One methionine stands out at this binding site. It sits on an exposed strand of the target, the copper chaperone PCu(A)C from Burkholderiales, a protein family known for carrying copper to other proteins. Every effect on binding described here is a computational prediction, and the structures are computed too.

Target sequence: MTLSFNRLRPGRFTLGLAGCFLLLPALCWADTAGKVDITNAWLRSPPHGHSTTLGFMTVQADQDMKLIGIRTAQAKSVSMLLMTRNDSVVRMDPVDAVALPAGSPVTFKMGPGSHFMQLKQIGGHLHGGDTVPMIAIVENARTGAKQSVRFTANVVEKQGHHSSTEEHGEH

Starting binder sequence: MLRFEDLSPEIQRAFKILLEQLRENARRLGFDEDSYFEVAEHMGKARFPDNPEHAAAFRAFAREQYEDFAAEQ

The predicted pose of the binder on its target:
């Protein structure tokens, strides 16, 4: 009698059911893109006759991501820079990426261990109060997926650090 | 404010070294004048984190030396 053979057939039937259950959870996870918020983006107004400037912003991702580029039609290039101090040596070097740990704001600023951006070959003239459309290119650290994040930067006159008055009147 | 001439010889040597680091950064990265002075401030603070008088004196020293640097570019 083939009853022992029919009980062996439940292995094929059971295998099919188990395969279906295992696949469903994996498919539910496939499509979540990270969200990136960029706030307080600003550029220093370049001095008359100059075509470079520095820029700052705060970037926060909801997943582990990397900022891998910044673009704007207003400049030929935008570099991300890192300031480092090693003993008595202080350097600023371009970096290819800025880590964006999930849920932690990353603030561009001047100081050891911090990043900032530099615009080079700025087209036209940027005055205080102007806005500059920009694009951040980010990569999800888990999936490697890339996305473009549009933002705007405000052009400010000598905000926050050095004023013309300090350079002129202090010595 | 401390002038360069009033600093000890050791600090004067440190200022000259730091100025050359600032100039190397400025040449390599193409700093404009405002960026040069902002970077000078932060480099002075990074180099002398426990001495705000030396950091301020370095900023003034870098400002005094800017015209020579700019003319050489």
């Amino acid at each position: 009698m083939t009853l022992s053979f029919n009980r062996l057939r439940p292995g094929r039937f059971t295998l099919g059911l188990a395969g279906c259950f295992l696949l469903l959870p994996a498919l539910c996870w496939a499509d979540t893109a990270g969200k990136v918020d960029i706030t307080n983006a600003w550029l220093r107004s370049p001095p008359h006759g100059h075509s470079t400037t520095l820029g700052f912003m705060t970037v926060q991702a909801d997943q582990d991501m990397k900022l891998i580029g910044i673009r704007t039609a207003q400049a030929k290039s935008v570099s991300m820079l890192l300031m480092t101090r090693n003993d008595s040596v202080v350097r600023m070097d371009p970096v290819d990426a800025v880590a964006l740990p999930a849920g932690s704001p990353v603030t561009f600023k001047m100081g050891p261990g911090s990043h900032f951006m530099q615009l080079k070959q700025i087209g036209g003239h940027l005055h205080g109060g102007d806005t500059v459309p920009m694009i951040a290119i980010v990569e999800n650290a888990r999936t490697g997926a890339k996305q473009s994040v549009r933002f705007t930067a405000n052009v400010v006159e000598k905000q926050g650090h050095h004023s013309s008055t300090e350079e002129h009147g202090e010595h | 404010m401390l002038r360069f001439e009033d600093l000890s010889p050791e600090i004067q040597r440190a200022f000259k070294i730091l100025l050359e680091q600032l100039r190397e950064n400025a040449r390599r990265l193409g700093f404009d004048e405002d960026s040069y002075f902002e970077v000078a401030e932060h480099m002075g603070k990074a180099r002398f984190p426990d001495n705000p008088e030396h950091a301020a004196a370095f900023r003034a020293f870098a400002r005094e030396q800017y015209e020579d640097f700019a003319a050489e570019q």

That methionine is the target's Met92. In the starting model, four binder side chains pack against it: Asn25, Phe31, Val39 and Met43. Around it lies a mixed surface. Val89, Val90, Leu81 and Pro94 are greasy, Asp93 and Arg44 are charged, and a loop holding Pro47, His50 and Ser51 sits to one side.

The binder is a 73-residue bundle of three helices. Its first two helices and the loop between them make nearly all the modelled contacts. Each variant below changes one or two residues of the best design so far.

## p.Ala60Leu

This replacement is in the binder's third helix. Ala60 has no steady contact with the target, so the edit swaps a small greasy side chain for a larger one away from the interface.

Assessed by prediction, p.Ala60Leu outperforms the best design so far by a large margin, and it is carried forward. Leu60 doesn't contact the target either. Elsewhere, the binder's Asp32 gains a hydrogen bond to the target's Thr52, while Arg59 loses its packing on His162. These contacts don't really explain so large a gain.

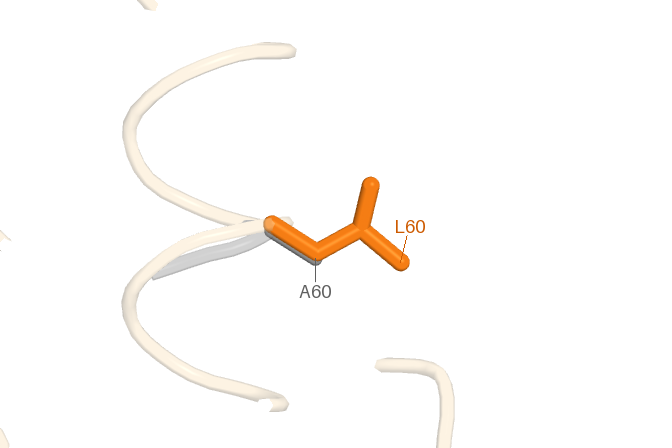
Close-up of p.Ala60Leu, with the old side chain in gray and the new one in orange; no target residue, which would be blue, is close enough to be drawn. Only one of the repeated predictions is pictured each time, with dashes for its possible hydrogen bonds; only those that persist from model to model count as bonds in the text.

## p.Asp68Lys

Further along the third helix, Asp68 also has no steady contact with the target. The replacement turns a negative charge into a positive one.

Entry note: the p.Asp68Lys variant is predicted to bind the target about as tightly as the best design so far, which stays as it was. Lys68 makes no steady contact. The binder's Asn25 loses a hydrogen bond to the backbone of Met92, with no clear effect on the prediction. The likely reason for the flat result is that position 68 sits too far from the target for its charge to matter much.

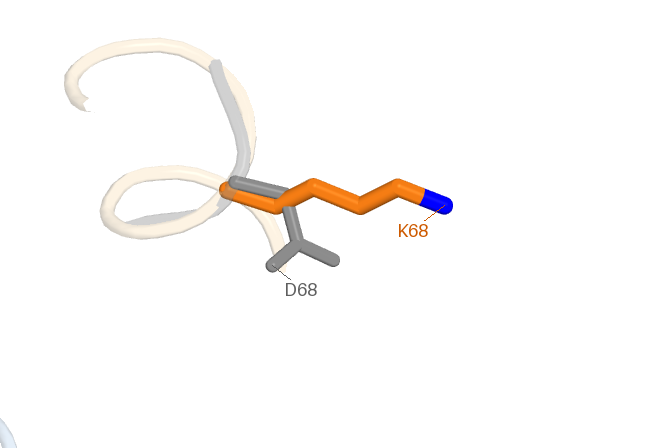
Close-up of p.Asp68Lys, with the old binder laid onto the new pose; no target residue is close enough to be drawn.

## p.Asp32Glu with p.Met43Phe

Two replacements come together here. Asp32, in the loop after the first helix, packs on the target's Pro47 and His50 and hydrogen-bonds to Thr52. Met43, in the second helix, packs on Val90 and Met92.

The double variant is predicted to bind the target far better, and both edits are carried forward. Glu32 now packs on His50 and Thr52, and hydrogen-bonds to the Thr52 side chain and to the backbone of Ser51 and Thr52. Phe43 keeps Val90 and Met92 and adds Met83. Glutamate keeps the charge with a longer reach, and phenylalanine offers a broad aromatic face to greasy neighbors, so both may help. The pair can't show how much each contributes.

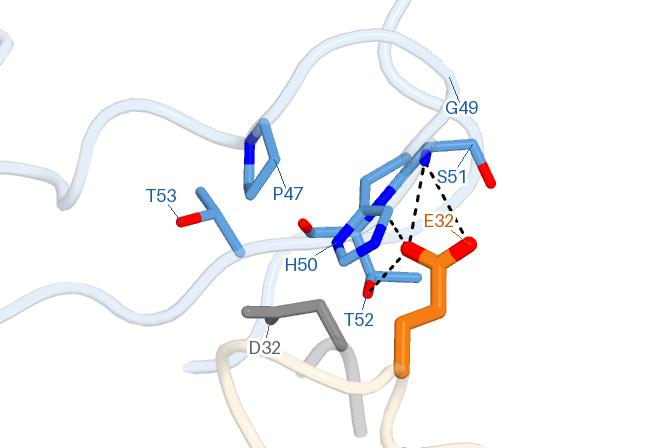
Close-up of p.Asp32Glu, with the target's Pro47, Gly49, His50, Ser51, Thr52 and Thr53.

## p.Arg28Leu with p.Phe43Trp

Arg28, in the first helix, forms a salt bridge with the target's Asp93 and hydrogen-bonds to the backbone of Met92, though it also sits near the like-charged Arg91. Phe43 packs on Met83, Val90 and Met92.

Under this pair, predicted affinity for the target goes down sharply, so Arg28 and Phe43 stay. The model gives no reliable placement for the variant, so its new contacts can't be read. Leucine has no charge with which to answer Asp93, which may be part of the problem, but the larger tryptophan changed at the same time.

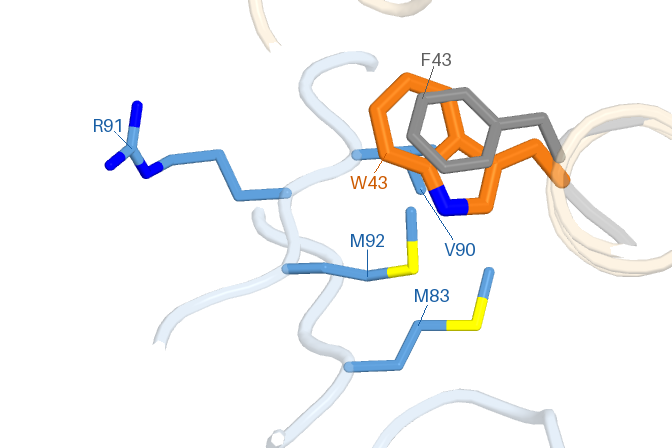
Close-up of p.Phe43Trp, with the variant laid onto the earlier design's pose and the target's Met83, Val90, Arg91 and Met92.

## p.Asn25Thr with p.His42Ala

Asn25, in the first helix, packs on the target's Arg91 and hydrogen-bonds to the backbone of Met92. His42, in the second helix, packs on Met110.

This pair is worth a look, because it is predicted to improve binding to the target, by a plain margin. Both edits are carried forward. Thr25 gives up the hydrogen bond and packs on Met92 instead. Ala42 keeps Met110 and adds Met83. Phe43 shifts from Met83 to Arg91, and Asp34 loses a salt bridge with Arg44. Smaller, less polar side chains may suit these methionines better, though the two edits aren't separated.

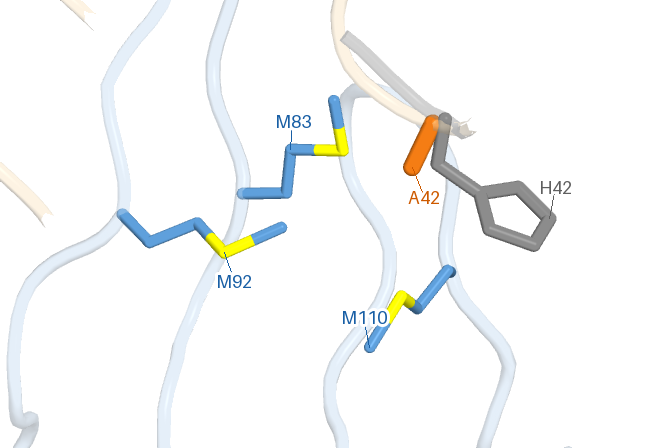
Close-up of p.His42Ala, with the target's Met83, Met92 and Met110.

## p.Ile17Glu with p.Glu20Pro

Both positions are in the first helix, and neither Ile17 nor Glu20 has a steady contact with the target.

For this variant, the predicted binding affinity declines plainly, and the best design so far keeps Ile17 and Glu20. Glu17 only grazes the target's Ser88, and Pro20 touches nothing steadily. The neighbors shift more: Gln21 loses Val89, Phe31 trades Leu81 for Leu54, and Glu32 loses its hydrogen bond to the Ser51 backbone while gaining Pro47. Proline generally fits poorly inside a helix, which may explain the disturbance, but glutamate at 17 can't be ruled out.

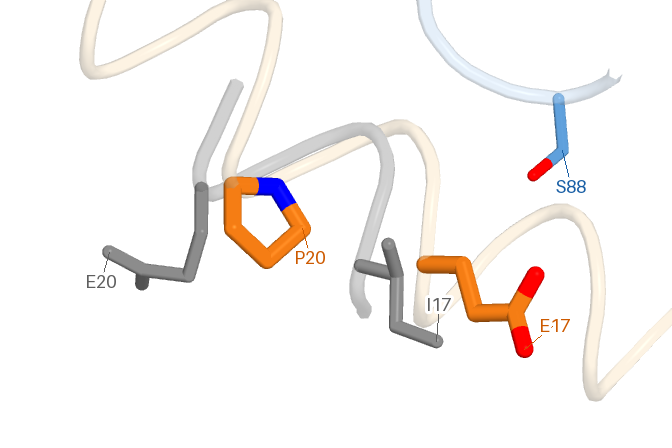
Close-up of p.Ile17Glu and p.Glu20Pro, with the target's Ser88.

## p.Glu41Asp with p.Lys45Gln

These two positions are in the second helix. Glu41 makes only a light contact with the target's His162, and Lys45 makes no steady one.

Assessed by prediction, the pair performs like the best design so far, which is kept unchanged. Asp41 loses the faint touch on His162, and Gln45 adds nothing. With so little contact at either position to begin with, there was probably little to lose.

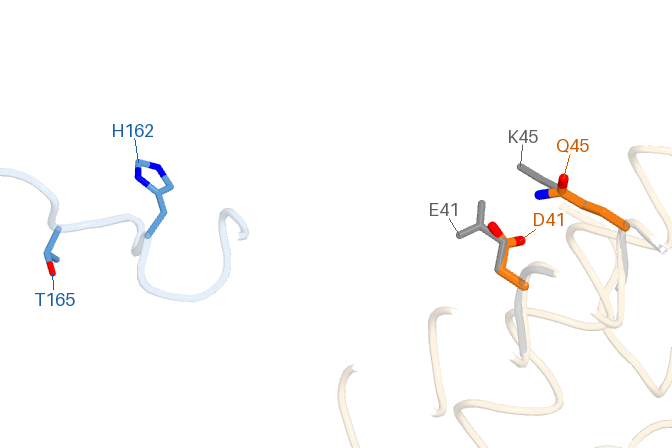
Close-up of p.Glu41Asp and p.Lys45Gln, with the target's His162 and Thr165.

## p.Gln21Arg with p.Thr25Asn

Gln21, in the first helix, packs on the target's Val89 and hydrogen-bonds to the backbone of Ser88 and Val90. Thr25 packs on Met92, and this replacement returns it to the original asparagine.

Entry note: this variant is predicted to bind the target much less tightly than the best design so far, so Gln21 and Thr25 stay. Arg21 loses both hydrogen bonds and only brushes Val89 and Val90. Asn25 regains its hydrogen bond to the Met92 backbone, and Val39 loses Met110. Arginine's extra size and charge may suit position 21 badly, but the change at 25 shares the result.

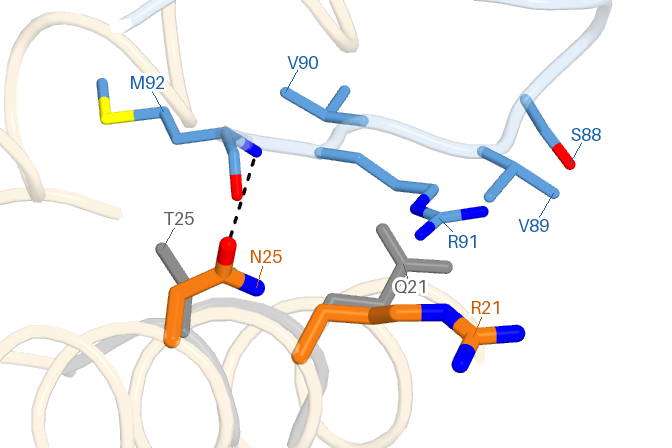
Close-up of p.Gln21Arg and p.Thr25Asn, with the target's Ser88, Val89, Val90, Arg91 and Met92.

## p.Leu18Phe with p.Phe31His

Leu18, in the first helix, packs on the target's Val90. Phe31, in the loop that follows, packs on Leu81, Met92 and Gln118.

The double variant is predicted to bind the target far worse, and neither edit is kept. Its placement is too uncertain to describe new contacts. Histidine is more polar than phenylalanine, a likely handicap beside Leu81 and Met92, yet the bulkier side chain at 18 could be just as responsible.

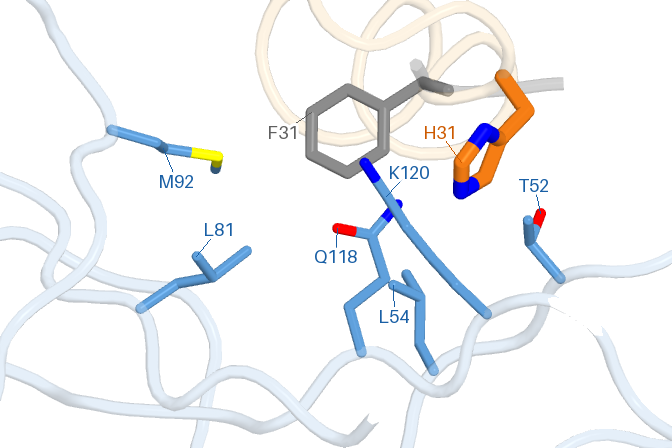
Close-up of p.Phe31His, with the variant laid onto the earlier design's pose and the target's Thr52, Leu54, Leu81, Met92, Gln118 and Lys120.

## p.Thr25Trp with p.Glu33Ile

Thr25 packs on the target's Met92. Glu33, at the start of the second helix, makes only slight contact with His50.

Under this pair, predicted affinity for the target drops by a large amount, and the best design so far is unchanged. The model doesn't settle on a dependable position for the variant, so there are no new contacts to compare. Tryptophan is far larger than threonine and may not fit against Met92, though the loss of Glu33's charge can't be excluded.

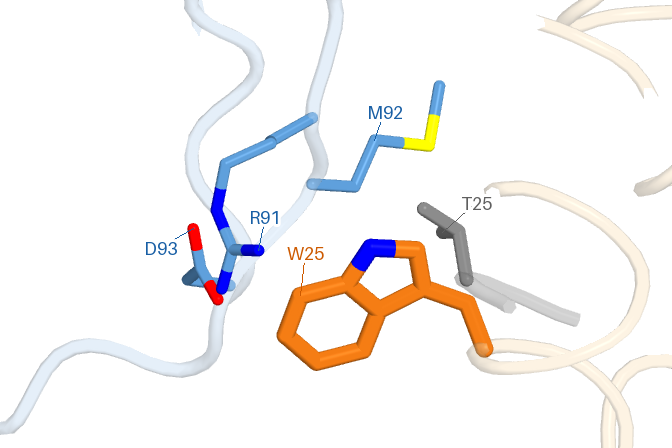
Close-up of p.Thr25Trp, with the variant laid onto the earlier design's pose and the target's Arg91, Met92 and Asp93.

## p.Asp34Glu with p.Arg47Pro

Both replacements are in the second helix. Asp34 packs on the target's Pro47 and His50 and hydrogen-bonds to His50. Arg47 packs on Ser88.

This pair is worth a look, because it is predicted to impair binding to the target severely. Asp34 and Arg47 are kept. Once again the variant has no trustworthy pose, so its contacts remain unknown. Proline's poor fit within a helix is a plausible cause, but the longer acid at 34 was not tested apart from it.

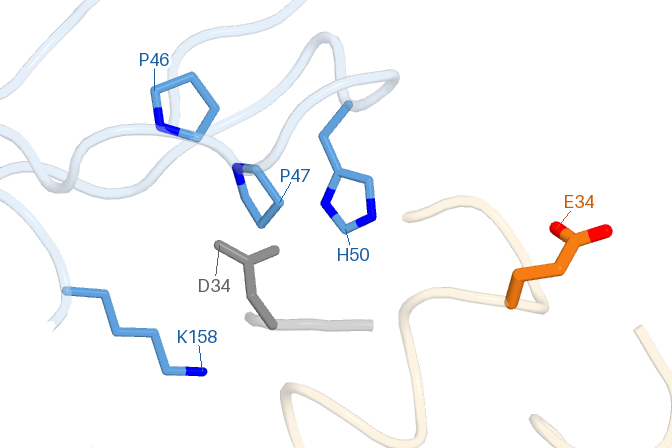
Close-up of p.Asp34Glu, with the variant laid onto the earlier design's pose and the target's Pro46, Pro47, His50 and Lys158.

## p.Gln21Val

Position 21 returns, this time alone. Gln21 still packs on the target's Val89 and hydrogen-bonds to the backbone of Ser88 and Val90.

For the p.Gln21Val variant, the predicted binding affinity declines by a large margin, so Gln21 remains. No new contacts can be assigned, because the modelled placement is unreliable. Valine's side chain can't form hydrogen bonds, so losing those two is the likely cost. Here the effect belongs to position 21 alone.

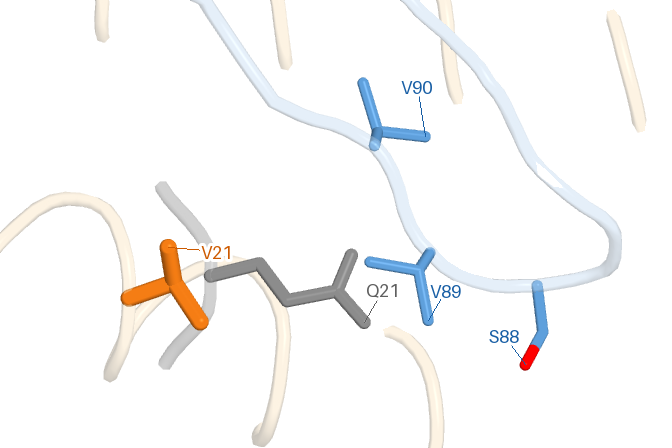
Close-up of p.Gln21Val, with the variant laid onto the earlier design's pose and the target's Ser88, Val89 and Val90.

## p.Gly30Glu with p.Arg59Met

Gly30, in the loop after the first helix, lies lightly against the target's Thr52, Gln118 and Lys120. Arg59, in the third helix, has a faint contact with His162.

Assessed by prediction, this pair plainly underperforms the best design so far, which keeps Gly30 and Arg59. Glu30 touches the same three residues just as lightly, and Met59 touches nothing steadily. Nearby, Phe31 loses Leu81 and Gln118, and Glu32 loses its hydrogen bond to the Ser51 backbone while gaining Pro47. The added bulk at 30 may push on its neighbors, but the pair doesn't prove it.

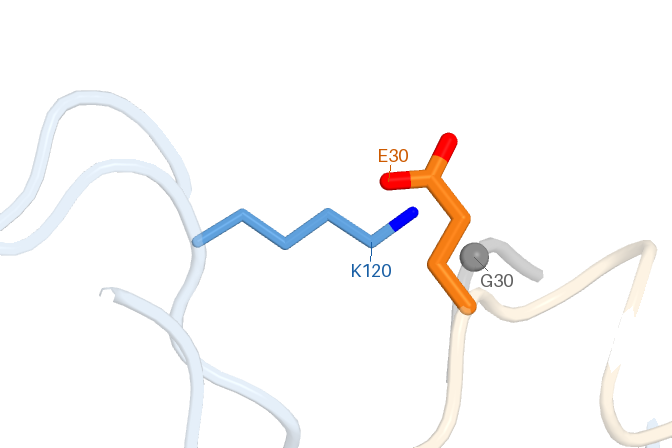
Close-up of p.Gly30Glu, with the target's Lys120.

## p.Phe43Leu with p.Arg59Ala

Phe43 packs on the target's Val90, Arg91 and Met92. Arg59 again offers only its faint touch on His162.

Entry note: this variant is predicted to bind the target far less tightly than the best design so far, and neither edit is adopted. Leu43 keeps Val90 and Met92 but loses Arg91, and Ala59 has no steady contact. Leu18 also loses Val90, Phe31 loses Leu81 and Ala42 loses Met83. Leucine is smaller and lacks an aromatic ring, which may leave this patch less well filled.

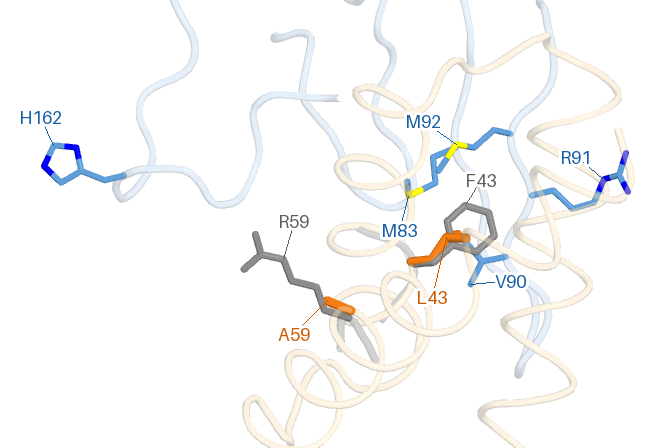
Close-up of p.Phe43Leu and p.Arg59Ala, with the target's Met83, Val90, Arg91, Met92 and His162.

## p.Arg59Ala

The same replacement at 59 is now made alone, with Phe43 in place. Arg59 grazes the target's His162.

The p.Arg59Ala variant is predicted to bind the target about as well, and the best design so far stays as it was. Ala59 loses the faint contact and nothing else changes. The arginine therefore seems to contribute little, which points to p.Phe43Leu as the main source of the previous variant's predicted loss.

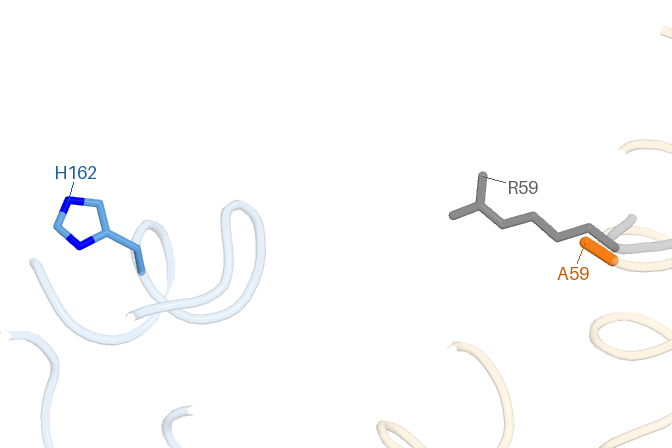
Close-up of p.Arg59Ala, with the target's His162.

## p.Glu72Ser

Glu72 is next to the last residue of the binder, in the third helix, and has no steady contact with the target. The replacement removes a charge and shortens the side chain.

Under p.Glu72Ser, predicted affinity for the target holds steady, and the best design so far is not replaced. Ser72 has no steady contact either, which fits a position away from the interface.

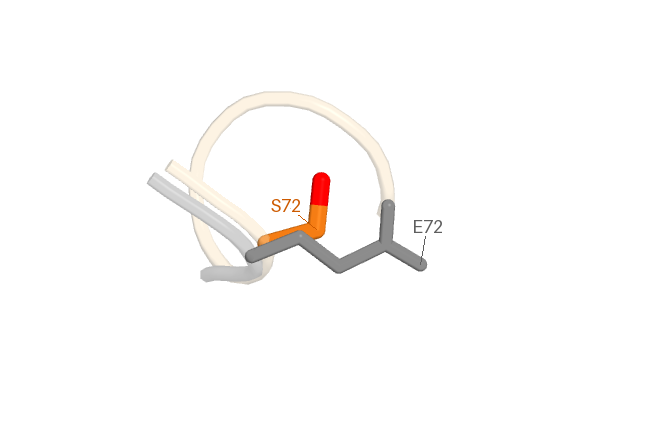
Close-up of p.Glu72Ser; no target residue is close enough to be drawn.

## What this target wants from a binder

The overall best is the design reached with p.Asn25Thr and p.His42Ala, which also carries p.Ala60Leu, p.Asp32Glu and p.Met43Phe. It is predicted to bind far better than the starting design.

Final binder sequence: MLRFEDLSPEIQRAFKILLEQLRETARRLGFEEDSYFEVAEAFGKARFPDNPEHAAAFRLFAREQYEDFAAEQ

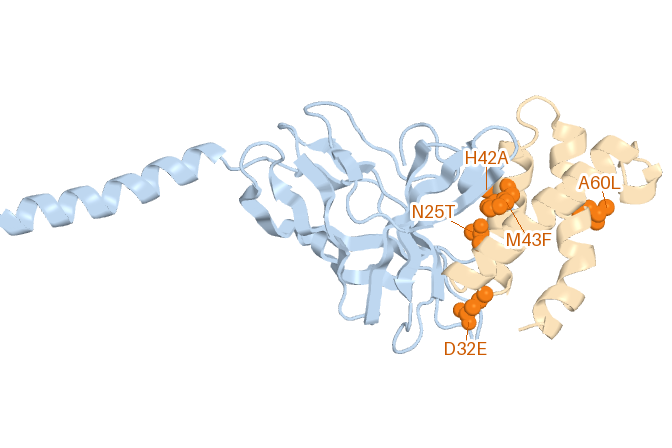
The whole final complex, with the target in pale blue, the binder in pale orange and the side chains that differ from the start as orange spheres.

The predictions favor a greasy center with polar contacts around it. At binder position 43, phenylalanine suits the target's Val90, Arg91 and Met92. Leucine there looks costly, while tryptophan was tried only alongside the loss of Arg28. Small side chains at 25 and 42 seem to suit Met92, Met83 and Met110, although those two edits arrived together.

The clearest polar lesson is at position 21. Glutamine hydrogen-bonds to the backbone of Ser88 and Val90, valine alone is predicted to be much worse, and arginine fared badly in a pair. Glutamate at 32 reaches Ser51 and Thr52 and is a sensible choice, though its gain came jointly with Phe43. Arg28 facing Asp93, Phe31 against Leu81 and Met92, and Asp34 beside His50 are also worth keeping, but each was changed only with a partner. Glu38, which pairs with Arg44, was never varied.

What the predictions advise against is valine at 21 and leucine at 43. More tentatively, they caution against proline within the helices, a bulky residue at 25 and a charged side chain at 30. Positions 59, 68 and 72 tolerated single replacements, so they offer freedom rather than gains. Position 60 is the reminder to stay humble: it never touches the target, yet leucine there brought a large predicted improvement that the contacts don't explain.